Fitting a nanobody to Regulator of ribonuclease activity B

The surface we are looking at takes in one side of a helix, several strands and the loops beside them. It belongs to a bacterial protein, Regulator of ribonuclease activity B, and a nanobody of 124 residues covers it.

Here is the target: MSLDMQEWRAETTAIVNELLADGSNPDLEYDIEHHFACQDFDQLEKAAVDLFKAGFEVTDAEEMELDDGAPIFCFDATIERKLDIETIVADIEKMLPILKKYGVDYDGWGTYFQE

And here is the starting binder: EVQLVESGGGVVQPGGSLRLSCAASGFTFSRYAMYWYRQAAGIERELIASITQSGIKYYADSVKGRFTISRDNSENTMYLQMNSLRAEDTGLYYCVKPLNGSRRYTPDDANAHWGQGTLVTVSS

Co-folded model of the target and the binder:
Amino acid sequence: MSLDMQEWRAETTAIVNELLADGSNPDLEYDIEHHFACQDFDQLEKAAVDLFKAGFEVTDAEEMELDDGAPIFCFDATIERKLDIETIVADIEKMLPILKKYGVDYDGWGTYFQE
Amino acid sequence: EVQLVESGGGVVQPGGSLRLSCAASGFTFSRYAMYWYRQAAGIERELIASITQSGIKYYADSVKGRFTISRDNSENTMYLQMNSLRAEDTGLYYCVKPLNGSRRYTPDDANAHWGQGTLVTVSS
Repeated sequence: MSLDMQEWRAETTAIVNELLADGSNPDLEYDIEHHFACQDFDQLEKAAVDLFKAGFEVTDAEEMELDDGAPIFCFDATIERKLDIETIVADIEKMLPILKKYGVDYDGWGTYFQE
Repeated sequence: EVQLVESGGGVVQPGGSLRLSCAASGFTFSRYAMYWYRQAAGIERELIASITQSGIKYYADSVKGRFTISRDNSENTMYLQMNSLRAEDTGLYYCVKPLNGSRRYTPDDANAHWGQGTLVTVSS
């Protein structure tokens, strides 16, 4: 389910604050991993191409399951950023037209890091 | 403080069922993917199931069709329904919260919070 940008800003603020509270170094850059899902594999792949052209690294699609067992396809797009709320929100704003074009759901973001 | 408390483990005969629960607190549960890992004696921890914030599910091949992961965001609780249990399902089952909501998590990531585990023993 897509959320409006006010909700994604609130979510991003909460994630960044939790990461900093858990000890993440605010001066480092992190691989910000955005999660996408679509039941239509061809549309998902087209979105992945456009995200790659927009400067993100993209993973191969994976098949997963909805609650009822129906298949859904997922991939991630990553970009290196500091844990800066406005920068991450700006990336999400850039993605929205691509997602709307192909009917792809945005499923939030996270990051991997090791201290 | 993040806390994850597993329950529902026990001793069961092959072919039996158990339902594990993970009660979560100290974070906004609905914003995170959640994971079940298991560890058998002498073996590395194995991701067996995960569920995203929106309810998208993953299962390891070894449990697919027998185990069902679910979550109740209003109760801050994740569940694992285990049916048709086998001896090889014996192990310590952990509830895991990633630090950042990633859908994929490696077992040795220092960024994750792990519960204490609940023991499942399948024996005749």

Every structure and binding effect I describe comes from computation, not measurement. Numbering runs sequentially along each chain, without an antibody scheme. Replaced residues are always the binder's, and the partners they touch are the target's. Each mutant is built on the best design so far, the incumbent, and is discarded unless it does better.

1. We begin with F to R at position 27, R to H at 31 and N to F at 111. Only R31 has steady partners, lying against A14 and forming a salt bridge with E11. Carrying these replacements, the binder is predicted to attach less firmly. F111 reaches Y112 and F113, R27 finds nothing, and H31 touches E11 without the bridge, a possible cost of the mostly neutral histidine.

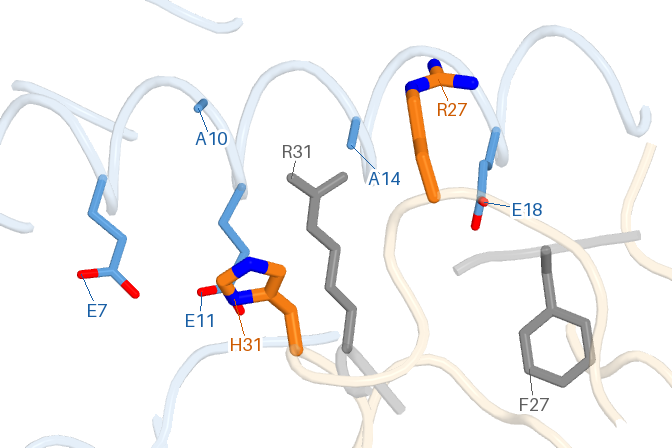
R to H at 31 and F to R at 27 near E11, A14 and E18, with old side chains gray, new ones orange and target residues blue. Dashes in these pictures mark polar contacts in a single prediction; some don't hold up in repeat predictions, and the text doesn't count them.

2. Next come K to E at position 57 and Y to M at 59, in CDR2. K57 pairs with D67 and hydrogen-bonds backbone to backbone with E65, where Y59 also rests. Computationally, this mutant compares unfavorably with the incumbent. The backbone bond survives, but M59 loses contact and E57 sits beside D67, where like charges probably repel.

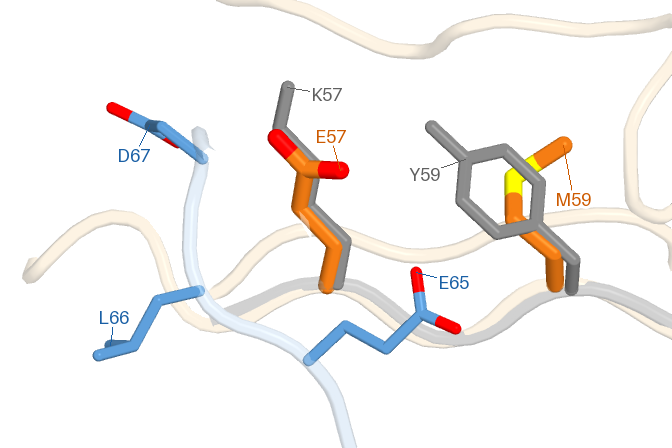
K to E at 57 and Y to M at 59, beside target E65 and D67.

3. Take Y to H at position 59, which leans on E65, and Y to W at 105, which has no steady partner. As I read the prediction, this is a non-event for binding. H59 hydrogen-bonds to E65, perhaps an even trade, and W105 stays unengaged.

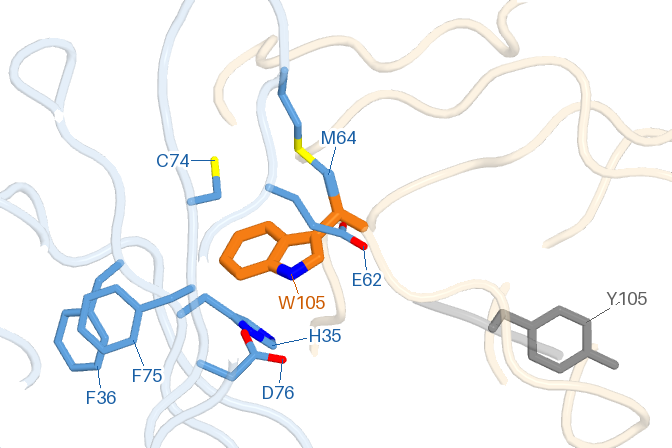
Y to W at 105, with target H35, E62 and M64.

4. Now consider I to V at position 56 and R to Y at 104. I56 nestles against M64, I72 and C74, while R104 bridges to E62 and D76. If these go in, binding is expected to weaken sharply. The binder cannot be placed reliably, so I have no new contacts to explain it. Shrinking a hydrophobic side chain or removing a charge could each matter.

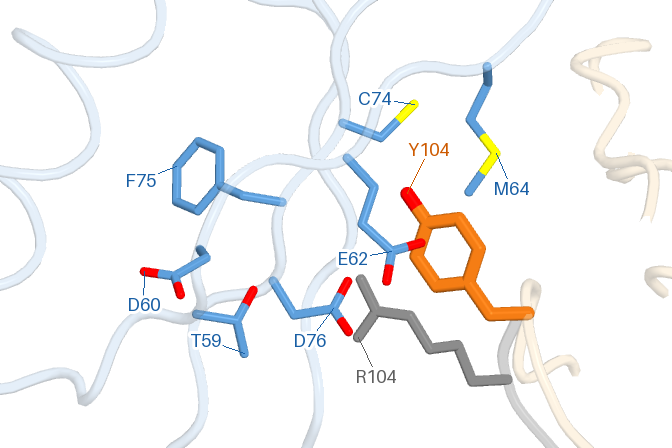
R to Y at 104, with target E62 and D76.

5. We try G to R at position 55, which grazes E65 and D67, and T to R at 106, which holds nothing. With both, the binder is predicted to attach more firmly, and this becomes the incumbent. R55 forms a salt bridge with D67, binder R103 gains one with D107, and R106 stays free. Better charge pairing is the likely reason.

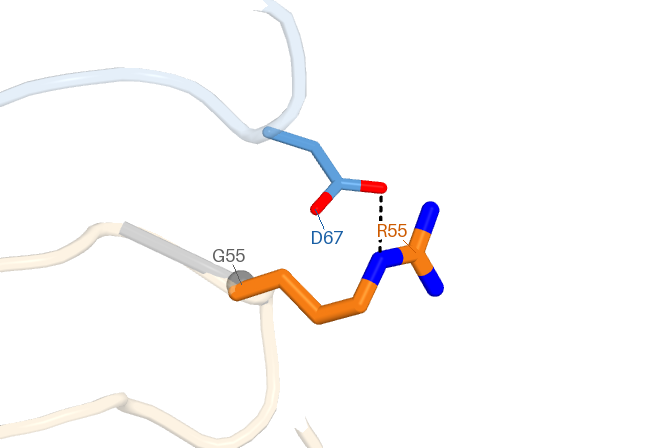
G to R at 55, beside target D67.

6. Here we have K to R at position 57, the partner of E65 and D67, and R to S at 103, which bridges to E11 and D107. The computed binding is poorer than the incumbent's. R57 keeps lysine's partners, while S103 meets E33 and Y112 instead. I suspect serine fits this loop poorly, though the replacements aren't separated.

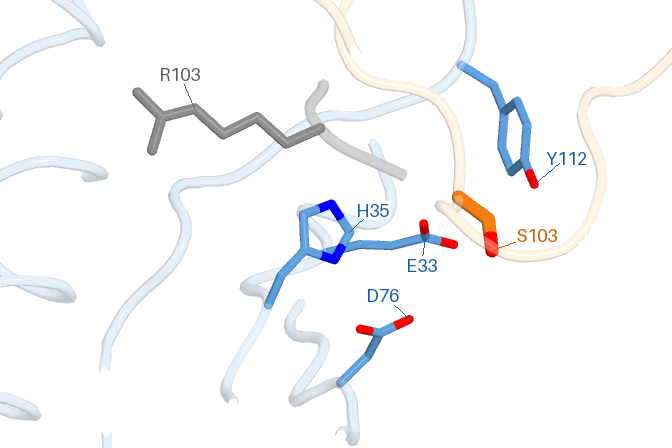
R to S at 103, with target E33, H35 and Y112.

7. This mutant combines Y to H at position 32, N to S at 100 and R to V at 103. Y32 hydrogen-bonds to E18, N100 to T111's backbone, and R103 bridges to E11 and D107. To my eye, the prediction is a draw. H32 only brushes E18, S100 rests on T111 and V103 finds M64. That hydrophobic contact may offset the lost polar ones.

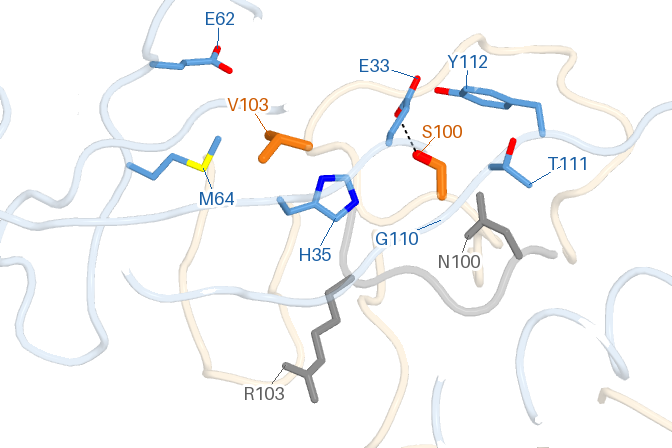
R to V at 103 and N to S at 100, with target M64 and T111.

8. Consider R to K at position 31, which pairs with E11, and S to I at 102, which skims H35, W109 and G110. If we introduce them, predicted binding stays about the same. K31 preserves the bridge. I102 settles on T111 and Y112 as binder N100 lets go of T111, so gain and loss may cancel.

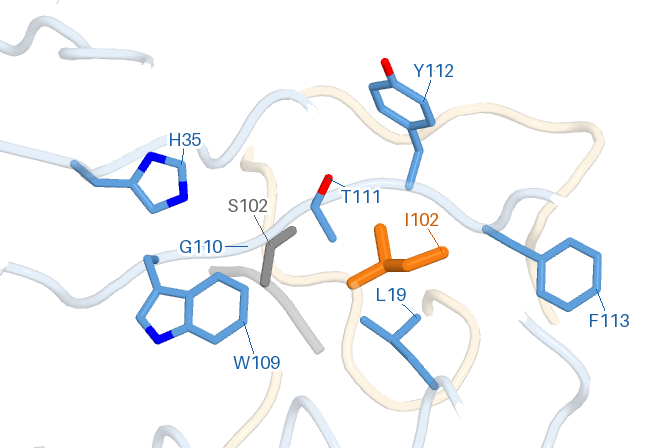
S to I at 102, with target H35, T111 and Y112.

9. Next are S to G at position 54, Y to N at 59 and R to Q at 103. S54 and R103 both engage D107, and Y59 lies on E65. Carrying these, the modelled binder attaches far less firmly. G54 and N59 hardly reach their partners, and Q103 turns to Y112. Although binder R104 picks up D107, the losses probably add up.

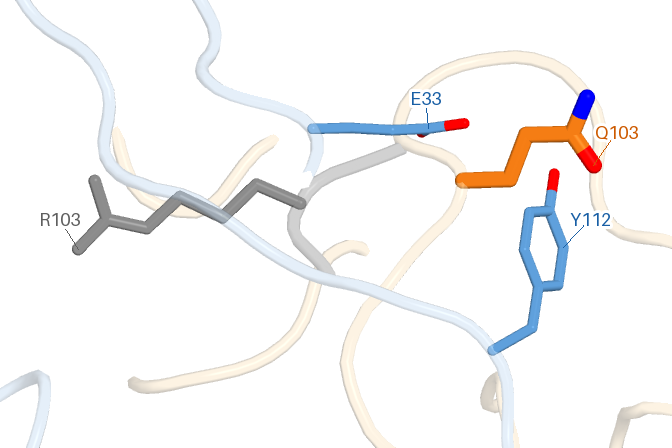
R to Q at 103, with target E33 and Y112.

10. Now take Y to R at position 58, S to E at 102 and N to R at 111. Y58 touches M64, N111 touches F113, and S102 only skims the surface. Computationally, this mutant binds better than the incumbent and succeeds it. Both arginines keep those contacts and add salt bridges, R58 to E62 and R111 to E115, while E102 lies against Y112. Arginine's long stem and charged tip plausibly suit these mixed patches, but no single replacement can claim the gain.

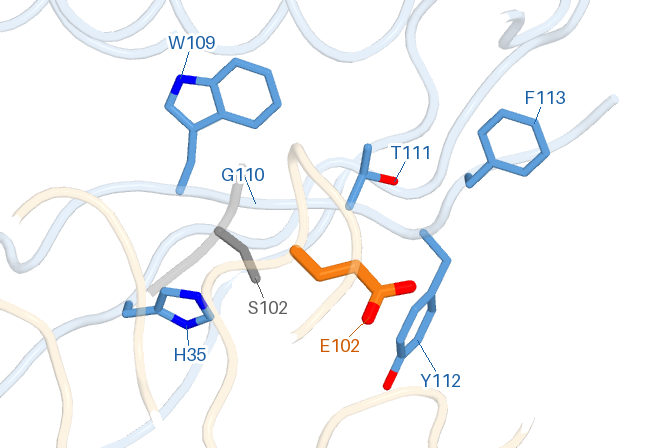
S to E at 102, with target W109, G110 and Y112.

11. We turn to G to K at position 101, backbone-bonded to T111, and Y to N at 105, now resting on M64. The way I see it, this is a predicted loss. K101 reaches E11 and I15, and N105 hydrogen-bonds to E62. Even a new salt bridge, to E11, apparently fails to repay the backbone bond and aromatic packing.

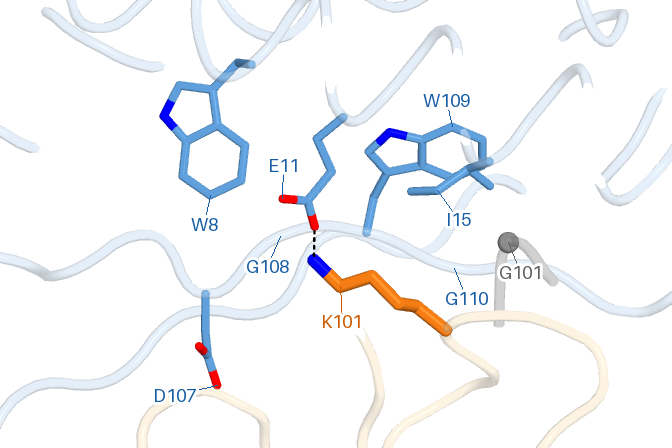
G to K at 101, with target E11 and I15.

12. Try Y to P at both position 32 and position 105, whose tyrosines meet E18 and M64 respectively. If the prolines go in, binding is expected to weaken. Neither holds a partner, and binder Y59 slips off E65. Losing the rings, or constraining the loops, could be responsible.

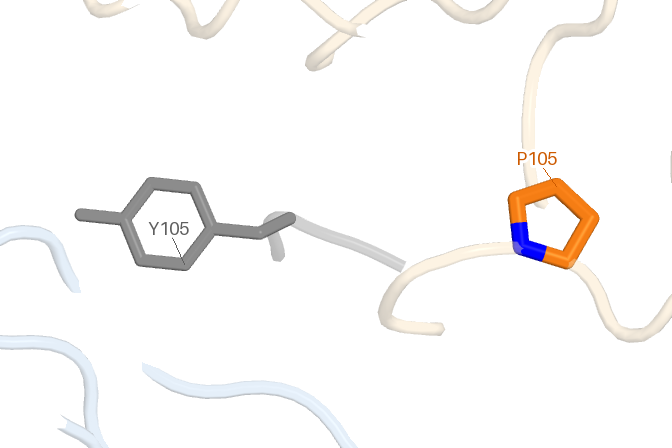
Y to P at 105, with no target residue near enough to draw.

13. Here K to R at position 57 returns, with L to G at 99. K57 holds E65 and D67, and L99 touches F113. With this pair, the binder is predicted to attach more firmly, giving a new incumbent. R57 keeps the same contacts and G99 has none, but binder G101 now hydrogen-bonds to E18, and binder E102 to F113's backbone. Glycine may let CDR3 resettle, though its effect isn't isolated.

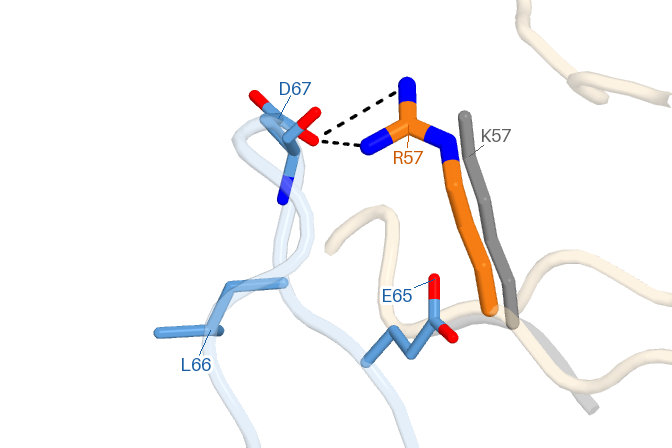
K to R at 57, beside target E65, L66 and D67.

14. Next come R to S at position 106 and D to L at 109. R106 now leans on Y112, which D109 just brushes. In the computation, this mutant binds less well than the incumbent. S106 scarcely reaches Y112, L109 is unengaged, and the hydrogen bonds we just gained give way to others. Arginine's reach may help position the loop.

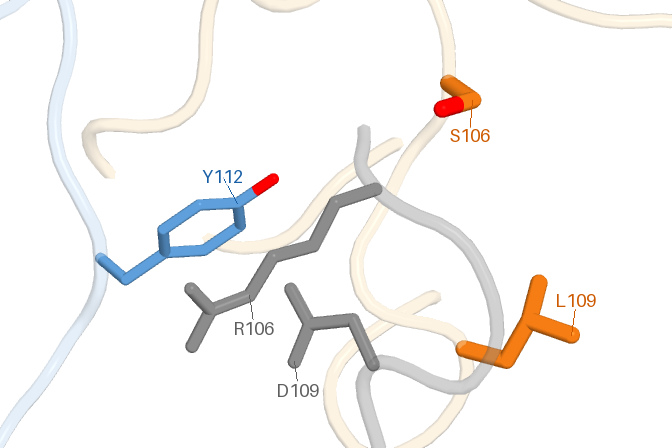
R to S at 106 and D to L at 109, with target Y112.

15. Consider N to P at position 100, which grazes the helix, and R to W at 104, which lies on H35 and bridges to D107. I read the prediction as a loss for binding. P100 meets D22 and F113, and W104 keeps H35. Tryptophan cannot supply the salt bridge, which may be the cost.

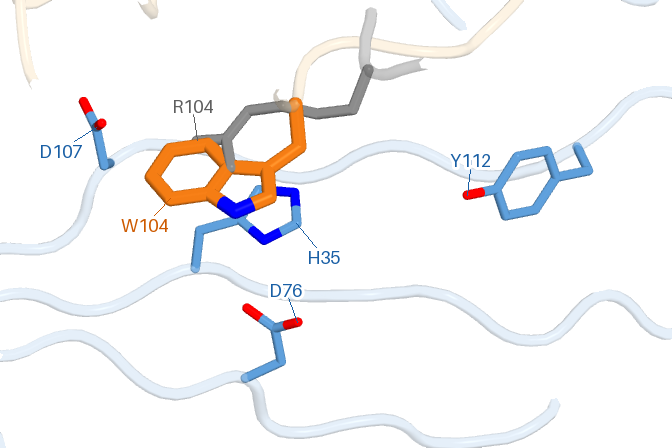
R to W at 104, with target H35 and D107.

16. We combine R to W at position 31, E to L at 102 and R to N at 103. Both arginines bridge to E11, R103 also to E18, and E102 holds Y112 and F113. If these are introduced, modelled binding weakens greatly. W31 covers A10, E11 and A14, L102 keeps only Y112, and N103 bonds to D107's backbone. Packing seems a poor exchange for charge pairing along this helix.

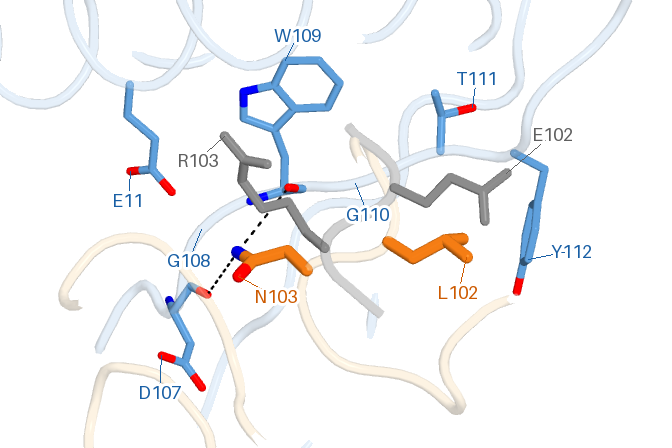
R to N at 103 and E to L at 102, with target E11, D107 and Y112.

17. Take Y to E at position 59, resting on E65, and G to E at 101, whose backbone bonds to E18. So altered, the binder is expected to attach far less firmly. It shifts on the target, E59 loses contact, and E101 lands on I15 close to E18. Repulsion and crowding are both plausible.

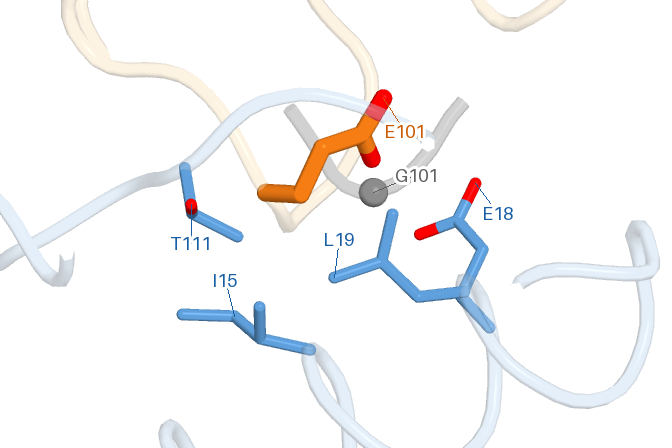
G to E at 101, with target I15 and E18.

18. Now we make E to Q at position 102, R to G at 103 and R to I at 111. E102 holds Y112 and F113, R103 bridges to E11 and E18, and R111 to D22. Computationally, this compares very unfavorably with the incumbent. The binder moves, Q102 and G103 make little or no contact, and I111 retains only F113. Losing the bridges to the helix probably matters.

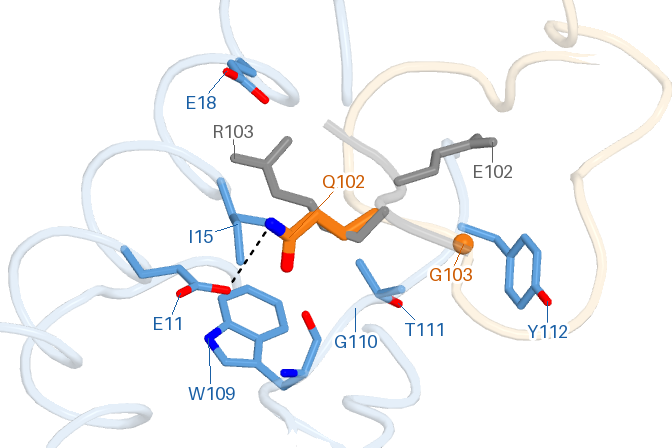
E to Q at 102 and R to G at 103, with target E11, E18 and Y112.

19. Consider Q to E at position 53, E to S at 102 and R to G at 111. Q53 is free, E102 holds Y112 and F113, and R111 spans D22 and F113. As I see it, the predicted loss is large. S102 hydrogen-bonds to T111, while E53 and G111 have no steady partners. The missing arginine is my suspect, though it never changes alone.

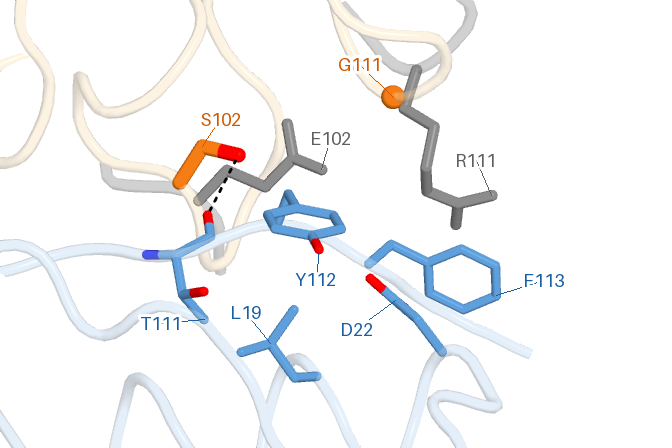
E to S at 102 and R to G at 111, with target D22, T111 and F113.

The best design is therefore mutant 13, which inherits the replacements of mutants 5 and 10. Its interface is confidently modelled, and it is predicted to bind far better than the start.

Its sequence is: EVQLVESGGGVVQPGGSLRLSCAASGFTFSRYAMYWYRQAAGIERELIASITQSRIRRYADSVKGRFTISRDNSENTMYLQMNSLRAEDTGLYYCVKPGNGERRYRPDDARAHWGQGTLVTVSS

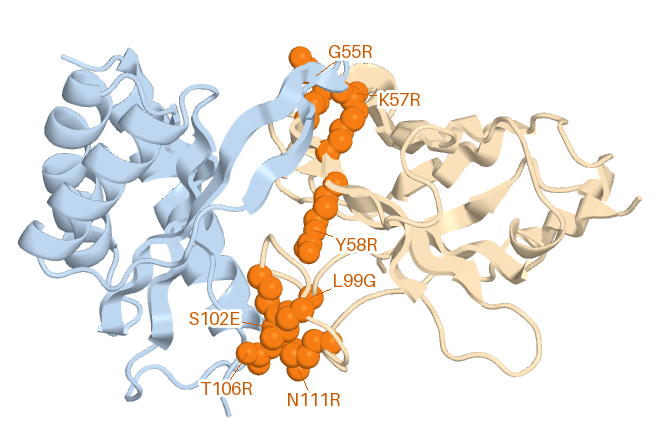
The final complex, target pale blue and binder pale orange, with side chains that differ from the start as orange spheres.

So what does this target want? The predictions favor long, positive side chains facing its acids: binder R31, R103 and R111 along the helix at E11, E18 and D22; R55, R57 and R58 by D67 and E62; and R104 at D107. They also favor keeping hydrophobic I56 against M64, I72 and C74, hydrogen-bonding groups at 32 and 54, and a ring at 59. In CDR3, they favor glycines at 99 and 101, with E102 and R106 lying against target Y112.

These preferences are inferred from grouped replacements, and charge is no blanket rule, since the best design includes a new glutamate and a mutant with lysine at 101 falls behind. What the predictions discourage is acid at 57, 59 or 101, proline at 32, 100 or 105, and giving up several salt bridges to the helix at once.